The target is a bacterial toxin of the RelE/ParE family, part of a type II toxin-antitoxin system. The site lies mainly on two of its helices, which mix small and hydrophobic side chains with charged ones, beside a strand near the N-terminus.

Target sequence: MSYFFADAARVEHLEHVAYYEEQRPGLGARYLAAFDVAMAKVCESPERYRVEHAPGIRRFRIPGFPYNILYRLAETEIEVLAVAPHRRRPGYWLGRI

The starting design is an 86-residue minibinder: QKIKDMSEEEQEKLLKLKLKKLKKFFKHLVEEGYAKSHIKEIISFFQGKLLREFKNPKLKKLINEVMNGLIEEVKASPGNTDSNNQ

In silico complex, binder last:
């Protein structure tokens, strides 16, 4: 199964890339790799992880980084609604649905 | 230090350092085998971010010249992970 970003989630994802690469050369690429590993697991079994918010929004943690992927099934694809820092208020992204 | 508080010469120095760092980052992404379409999208995102950070028209021109050039370099990259379907 493939995935795509909601606009606001794309911005978040790329801001995280920029943040980590500014901390240390190569760390942005490690974040990208960890995100890809997480999304591969989500795309392999999208309904394996329980619904966190209606309607059908699920959460998956990015291994090794303090972010959660918030996503939902959209027909035959996965929509990434947020790449949410652990420290942000739960549900801050609900205005995106 | 806020960019707007810097002299034009200081801002240009800072911008050139940021662009040099970004060139290395994008070269690294090419070497890691990321798809050209994804790398170009990331370049465009950072270009927009830089254009919001630097208000001076001379520096905006420099940003566009360098970042558009990087997009063309990615298009021409011999390490293309997209096969010959383009």
């Amino acid at each position: 199964m493939s995935y795509f970003f909601a606009d606001a989630a794309r911005v978040e994802h790329l801001e995280h890339v920029a943040y980590y690469e500014e901390q240390r050369p190569g760390l942005g690429a490690r974040y990208l790799a960890a995100f890809d590993v997480a999304m591969a697991k989500v795309c392999e079994s999208p309904e394996r992880y329980r619904v966190e918010h209606a309607p059908g929004i699920r959460r998956f943690r990015i291994p090794g980084f303090p972010y959660n992927i918030l996503y939902r099934l959209a027909e035959t694809e996965i929509e990434v609604l947020a790449v949410a820092p652990h420290r942000r208020r739960p549900g801050y992204w609900l205005g995106r649905i | 230090q806020k960019i707007k508080d810097m002299s034009e010469e200081e801002q240009e120095k800072l911008l050139k350092l940021k662009l040099k760092k970004l060139k290395k980052f994008f070269k690294h992404l090419v070497e890691e085998g990321y798809a050209k379409s994804h790398i170009k999208e990331i370049i465009s995102f950072f270009q927009g971010k830089l254009l919001r950070e630097f208000k001076n028209p001379k520096l905006k021109k420099l940003i566009n010249e360098v970042m558009n050039g990087l997009i063309e370099e990615v298009k021409a990259s011999p390490g293309n992970t997209d096969s010959n379907n383009q």

Every structure and every effect on binding described here is computed, not measured. Each candidate is made from the best design so far, the current lead, and compared with it.

The first candidate is F25T+F45L. Phe25, in the binder's first helix, packs against the target's Val17, Glu21 and Gly28, while Phe45, in its second helix, rests on the target's Leu14 and Glu15. When you put these swaps into the binder, predicted affinity falls sharply. No reliable pose emerges, perhaps because smaller side chains cannot cover what the two rings did.

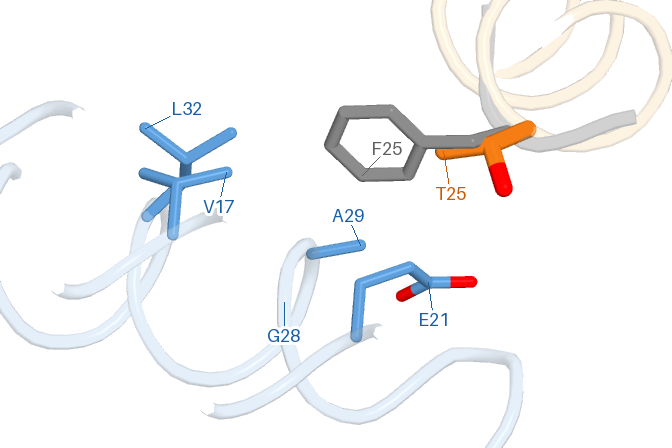
F25T laid onto the earlier pose near target Val17, Glu21 and Gly28, with the old side chain gray, the new one orange and target residues blue. Here and below, any dashes link polar atoms that lie close in one sampled model; only those that persist from model to model count as bonds in the text.

F25I+F45I replaces the same rings with branched hydrophobic side chains. Introduced into the current lead, it produces a large predicted loss in binding. The placement is again uncertain, which suggests that hydrophobicity alone is not enough.

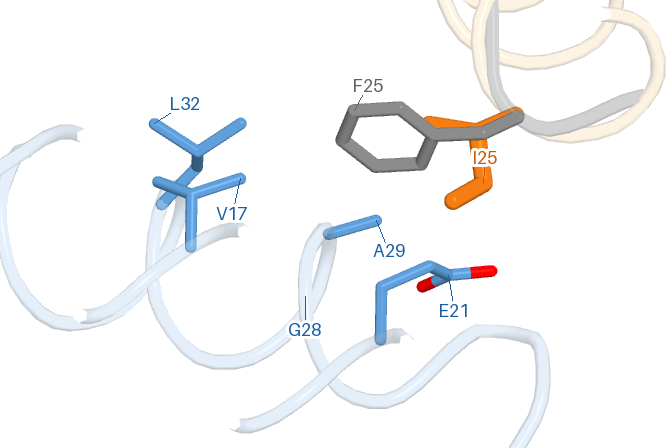
F25I laid onto the earlier pose, with target Val17, Glu21 and Gly28.

F25W+K49R enlarges the ring over target Gly28 and changes binder Lys49, which has no steady contact. The pair is expected to lower affinity. With no trustworthy pose, one can only suspect that tryptophan fits this spot poorly.

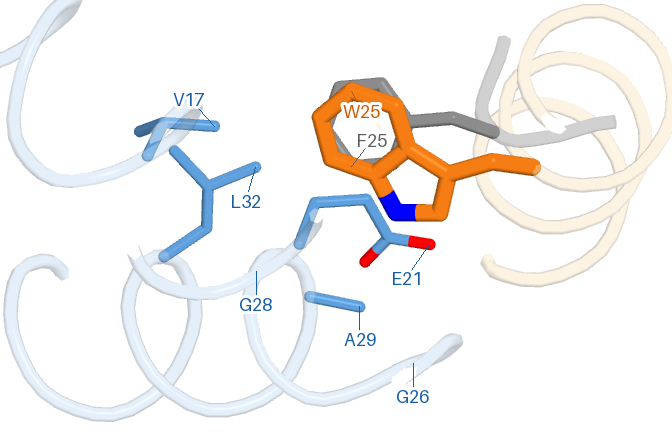
F25W beside target Val17, Glu21 and Gly28.

F25M+F45W puts a flexible chain over target Val17 and a larger ring over target Leu14. When you make both swaps, modelled affinity drops steeply. The binder finds no convincing position, and either change of shape could be responsible.

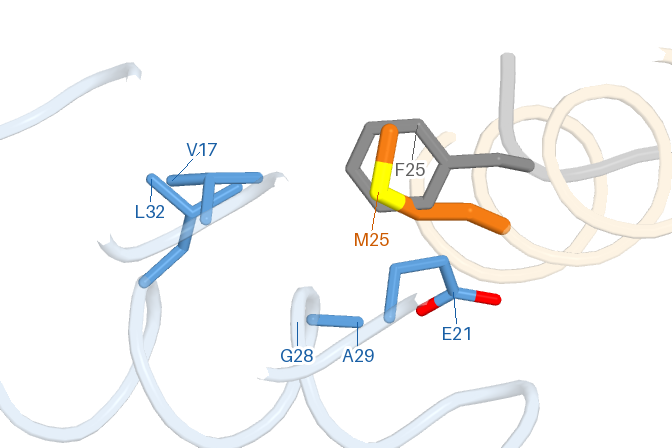
F25M beside target Val17, Glu21 and Gly28.

K21R+T81D changes binder Lys21 in the first helix and Thr81 in the tail, neither in steady contact with the target. Introduced into the current lead, it produces a predicted gain in binding, and both swaps are kept. The new residues make no steady contact either, so the gain is unexplained.

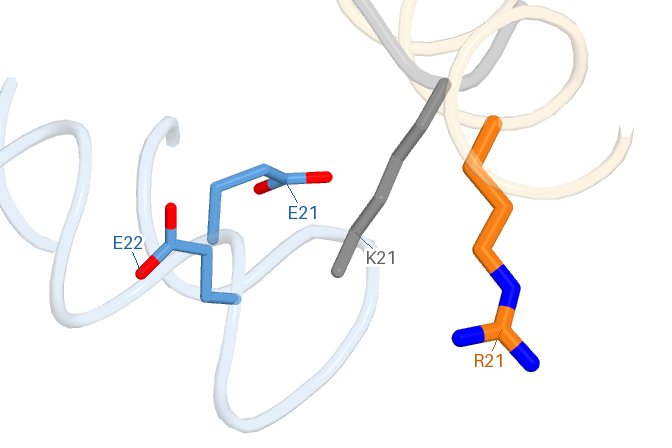
K21R with target Glu21 and Glu22.

F25L+L29M alters neighbors on the first helix. Binder Phe25 now also reaches target Ala29, and binder Leu29 touches target Leu32. The swaps are expected to lower affinity greatly. No dependable pose remains, possibly because leucine cannot reproduce the ring's broad, flat contact.

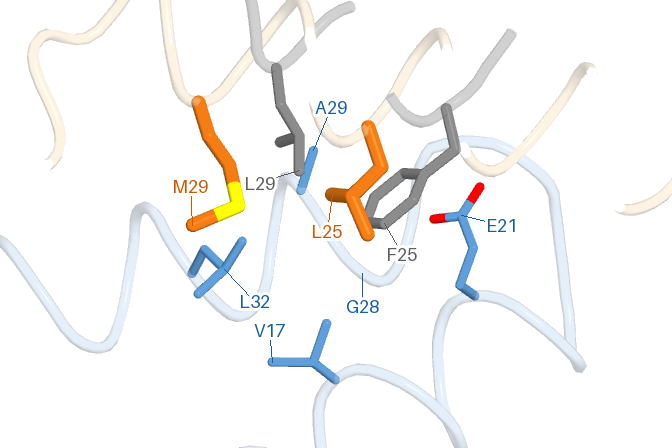
F25L and L29M with target Val17, Gly28, Ala29 and Leu32.

H38Q+F46I moves to the second helix, where binder His38 has no steady contact and Phe46 lies on target Ala18. When you put these in, predicted affinity rises sharply, and this becomes the current lead. Ile46 still covers Ala18, and Gln38 grazes target Leu32. Binder Ile42 gains packing on target Val17, and binder Lys18 takes over a salt bridge to target Glu22 that Lys49 had formed in the preceding lead. A smaller residue at 46 may let the helix settle better, though the swaps are not tested separately.

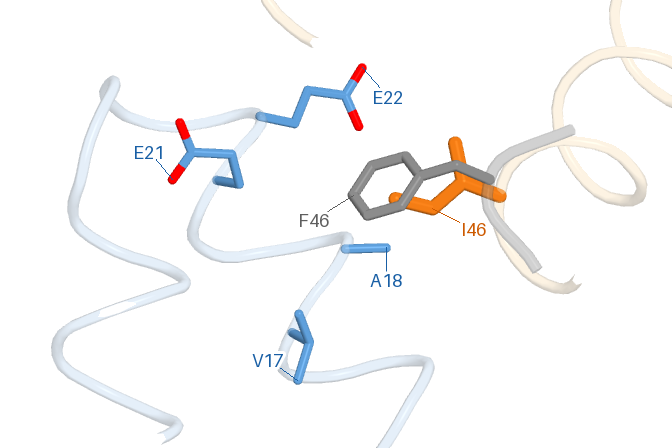
F46I with target Val17, Ala18, Glu21 and Glu22.

I46F+D82S restores the ring over target Ala18 and changes a tail aspartate with no steady contact. Introduced into the current lead, it produces a predicted loss in binding. Phe46 touches Ala18, but the binder's Ile42 packing and Lys18 salt bridge disappear, as though the ring displaces its neighbors.

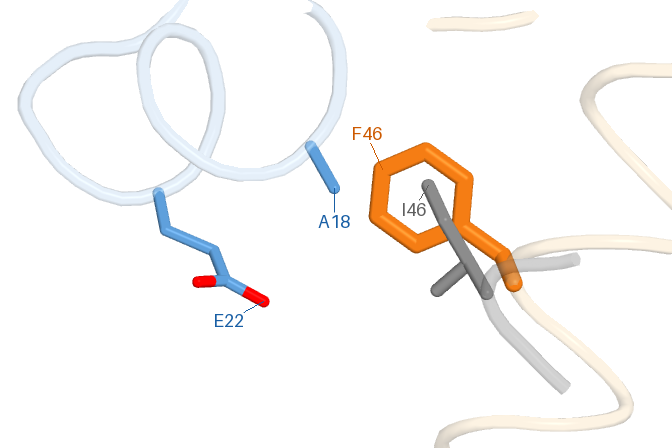
I46F with target Ala18 and Glu22.

K40L+I46F pairs that reversal over Ala18 with a swap at binder Lys40, which also lacks a steady contact. It is expected to lower affinity. Leu40 gains no partner, and the same two contacts vanish, although binder Lys49 bridges to target Glu22 again. Two losses sharing I46F suggest that isoleucine suits this position better.

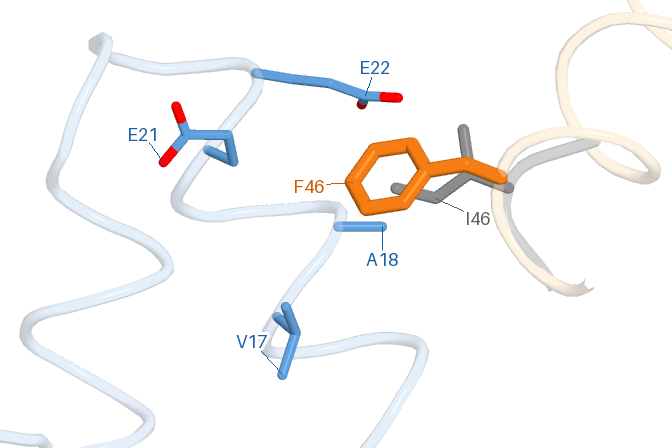
I46F with target Val17, Ala18, Glu21 and Glu22.

L29Y+Y34F changes binder Leu29, which lies on target Ala29 and Leu32, and the loop residue Tyr34, which lies on Leu32. When you put both in, predicted affinity falls steeply. Tyr29 adds target Val17 and a hydrogen bond to the Ala29 backbone, and Phe34 covers target Ala29, Leu32 and Ala33. Binder Phe25, however, loses Val17 and Ala29. The bulky Tyr29 may crowd it out, so the added contacts come at a price.

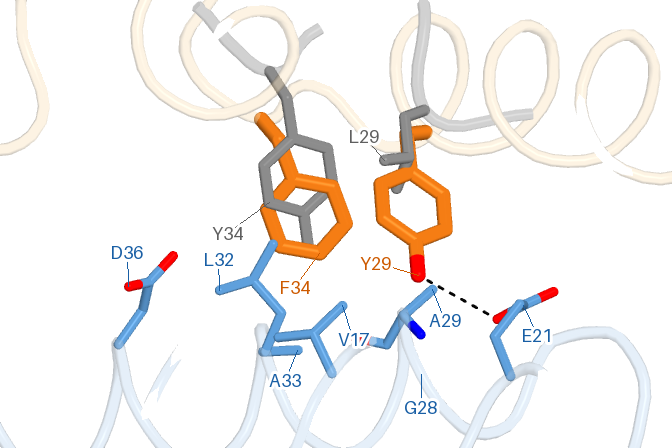
L29Y and Y34F with target Val17, Ala29, Leu32 and Ala33.

L29F+I42M changes the same leucine along with binder Ile42, which packs on target Val17 and Leu32. Introduced into the current lead, it produces a large predicted loss in binding. The pose is unresolved, so crowding by a ring at 29 is plausible but unconfirmed.

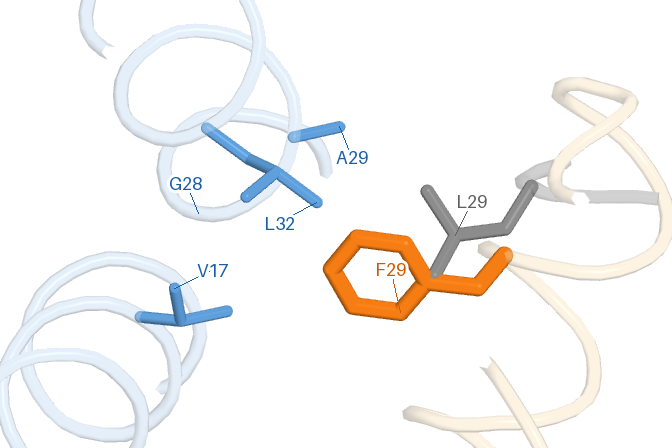
L29F with target Val17, Gly28, Ala29 and Leu32.

L22Y+Y34F changes binder Leu22, a first-helix residue without a steady contact, and removes the hydroxyl from the ring on target Leu32. The pair is expected to raise affinity and is carried forward. Binder Tyr22 hydrogen-bonds to target Glu22, and Phe34 covers target Leu32 and Ala33. Binder Lys49 trades packing on target Ala18 for the Glu22 salt bridge, while Leu29 lets go of Leu32. The hydrogen bond and the nonpolar ring may both help. This result also points toward L29Y as the trouble in the earlier pairing with Y34F.

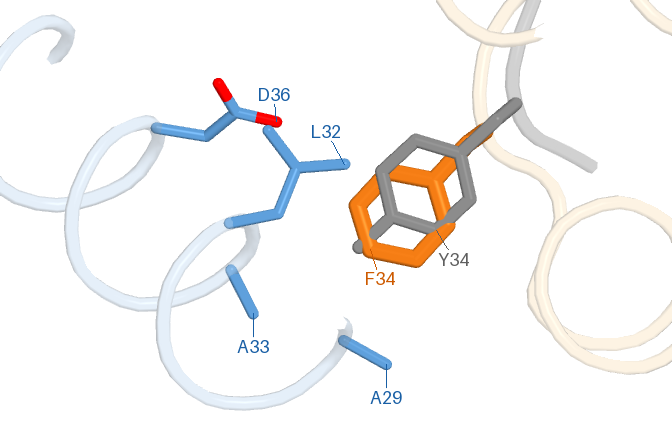
Y34F with target Ala29, Leu32, Ala33 and Asp36.

F34Y+F45L returns the hydroxyl to the ring on target Leu32 and Ala33 and shrinks the side chain on target Leu14 and Glu15. When you make these swaps, predicted affinity falls. Leu45 keeps both partners, and Tyr34 hydrogen-bonds to target Asp36 but leaves Ala33. Binder Tyr22 also loses its bond to Glu22. The new polar contact apparently fails to repay these losses.

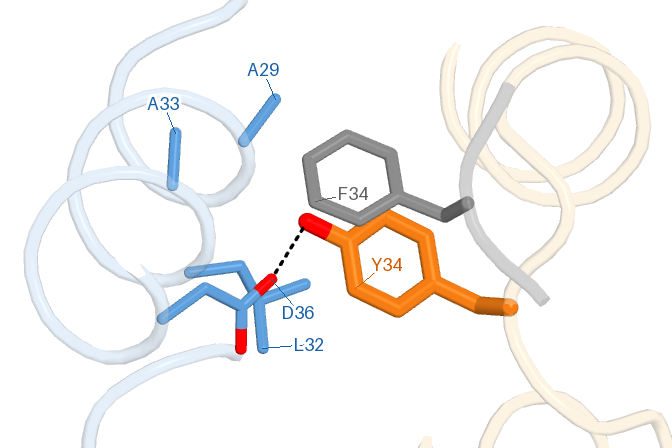
F34Y with target Ala29, Leu32, Ala33 and Asp36.

I42K+Q86R places positive charges at binder Ile42, which packs on target Val17, and at the terminal Gln86, which brushes target Phe4, Phe5 and Arg10. Introduced into the current lead, it produces a large predicted loss in binding. No credible pose is found. Burying a lysine against valine is a likely cost.

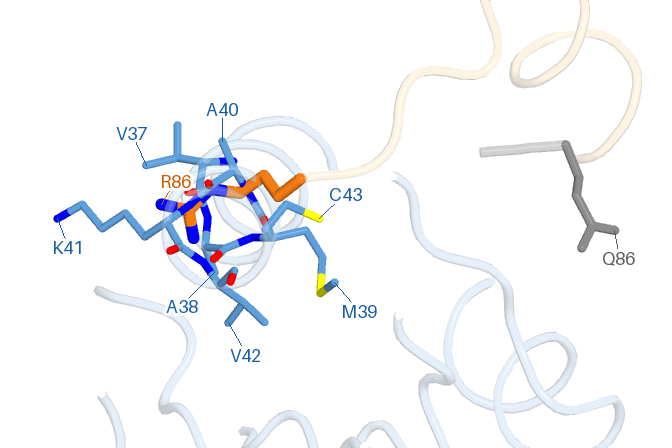
Q86R laid onto the earlier pose, with target residues Val37 through Cys43.

F25I+F34I removes the binder's rings over target Val17, Glu21, Gly28 and Ala29 and over target Leu32 and Ala33. It is expected to lower affinity greatly. The placement becomes uncertain, as with every swap tried at 25, which supports a need for phenylalanine's shape there.

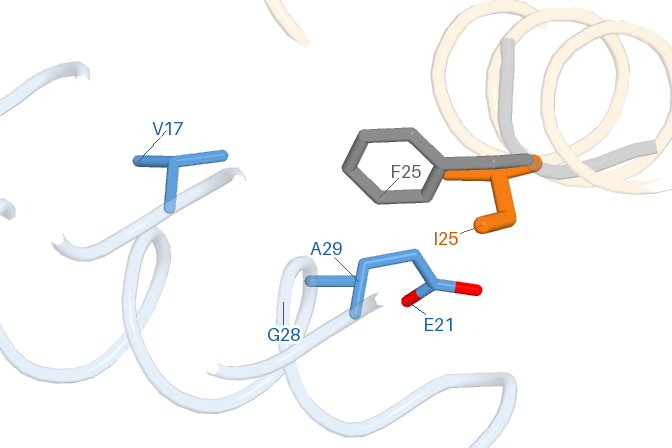
F25I laid onto the earlier pose, with target Val17, Glu21, Gly28 and Ala29.

F34Y+L50N changes the ring on target Leu32 and Ala33 together with binder Leu50, which has no steady contact. When you put these in, modelled affinity falls. Asn50 finds no partner, Tyr34 holds only Leu32, and binder Leu29 shifts from target Ala29 to Leu32. Both F34Y candidates give up Ala33, suggesting that phenylalanine sits better on this nonpolar patch.

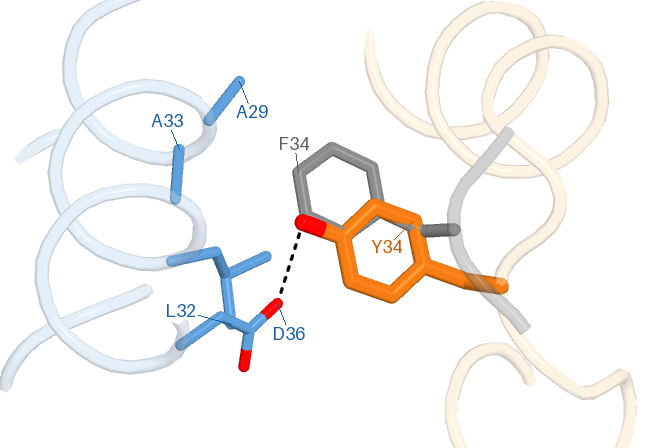
F34Y with target Ala29, Leu32, Ala33 and Asp36.

I42L+F45T changes the binder's contacts with target Val17 and with target Leu14 and Glu15. Introduced into the current lead, it produces a large predicted loss in binding. Leu42 reaches both Leu14 and Val17, and binder Arg52 gains a salt bridge to Glu15. Yet Thr45 retains only Leu14, and binder Phe34 slips off target Ala33. Threonine is probably too small to stand in for the ring.

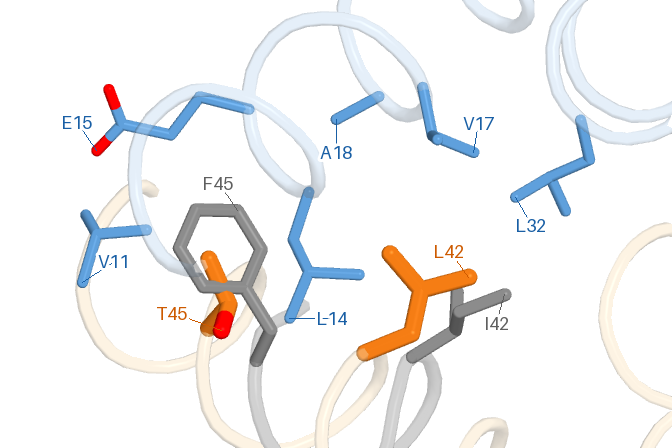
F45T and I42L with target Leu14, Glu15, Val17 and Ala18.

The best design overall carries K21R+L22Y+Y34F+H38Q+F46I+T81D. It is predicted to bind far better than the start, with a confidently modelled interface.

Final sequence: QKIKDMSEEEQEKLLKLKLKRYKKFFKHLVEEGFAKSQIKEIISFIQGKLLREFKNPKLKKLINEVMNGLIEEVKASPGNDDSNNQ

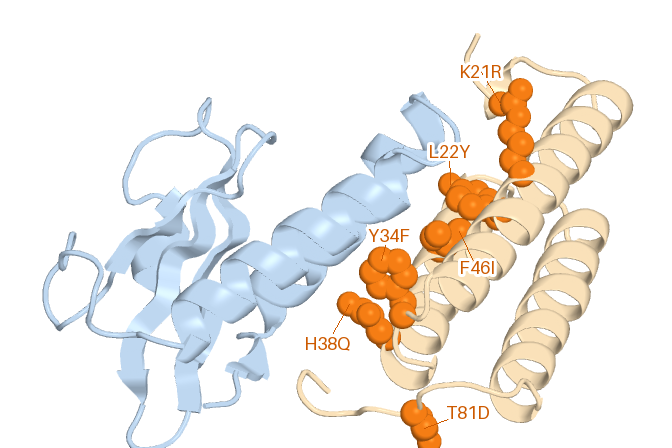
The final complex, with the target pale blue, the binder pale orange and side chains that differ from the start as orange spheres.

Against this target, the predictions favor a hydrophobic center built on three binder phenylalanines: Phe25 over target Val17, Glu21, Gly28 and Ala29, Phe45 over target Leu14 and Glu15, and Phe34 over target Leu32 and Ala33. Between them they favor aliphatic side chains, with binder Leu29 on target Ala29, Ile42 on Val17 and Ile46 on Ala18. Around this center, binder Gln38 packs on target Leu32, Glu41 pairs with target Arg10, and Tyr22 and Lys49 engage target Glu22. Binder Glu53 sits near that same glutamate, a possible repulsion that remains untested.

Because all swaps come in pairs, the preference at any one position is an inference. The predictions argue against replacing Phe25 or Phe45, placing rings at 29 or 46, putting a charge at 42, and adding contacts at the expense of the central packing.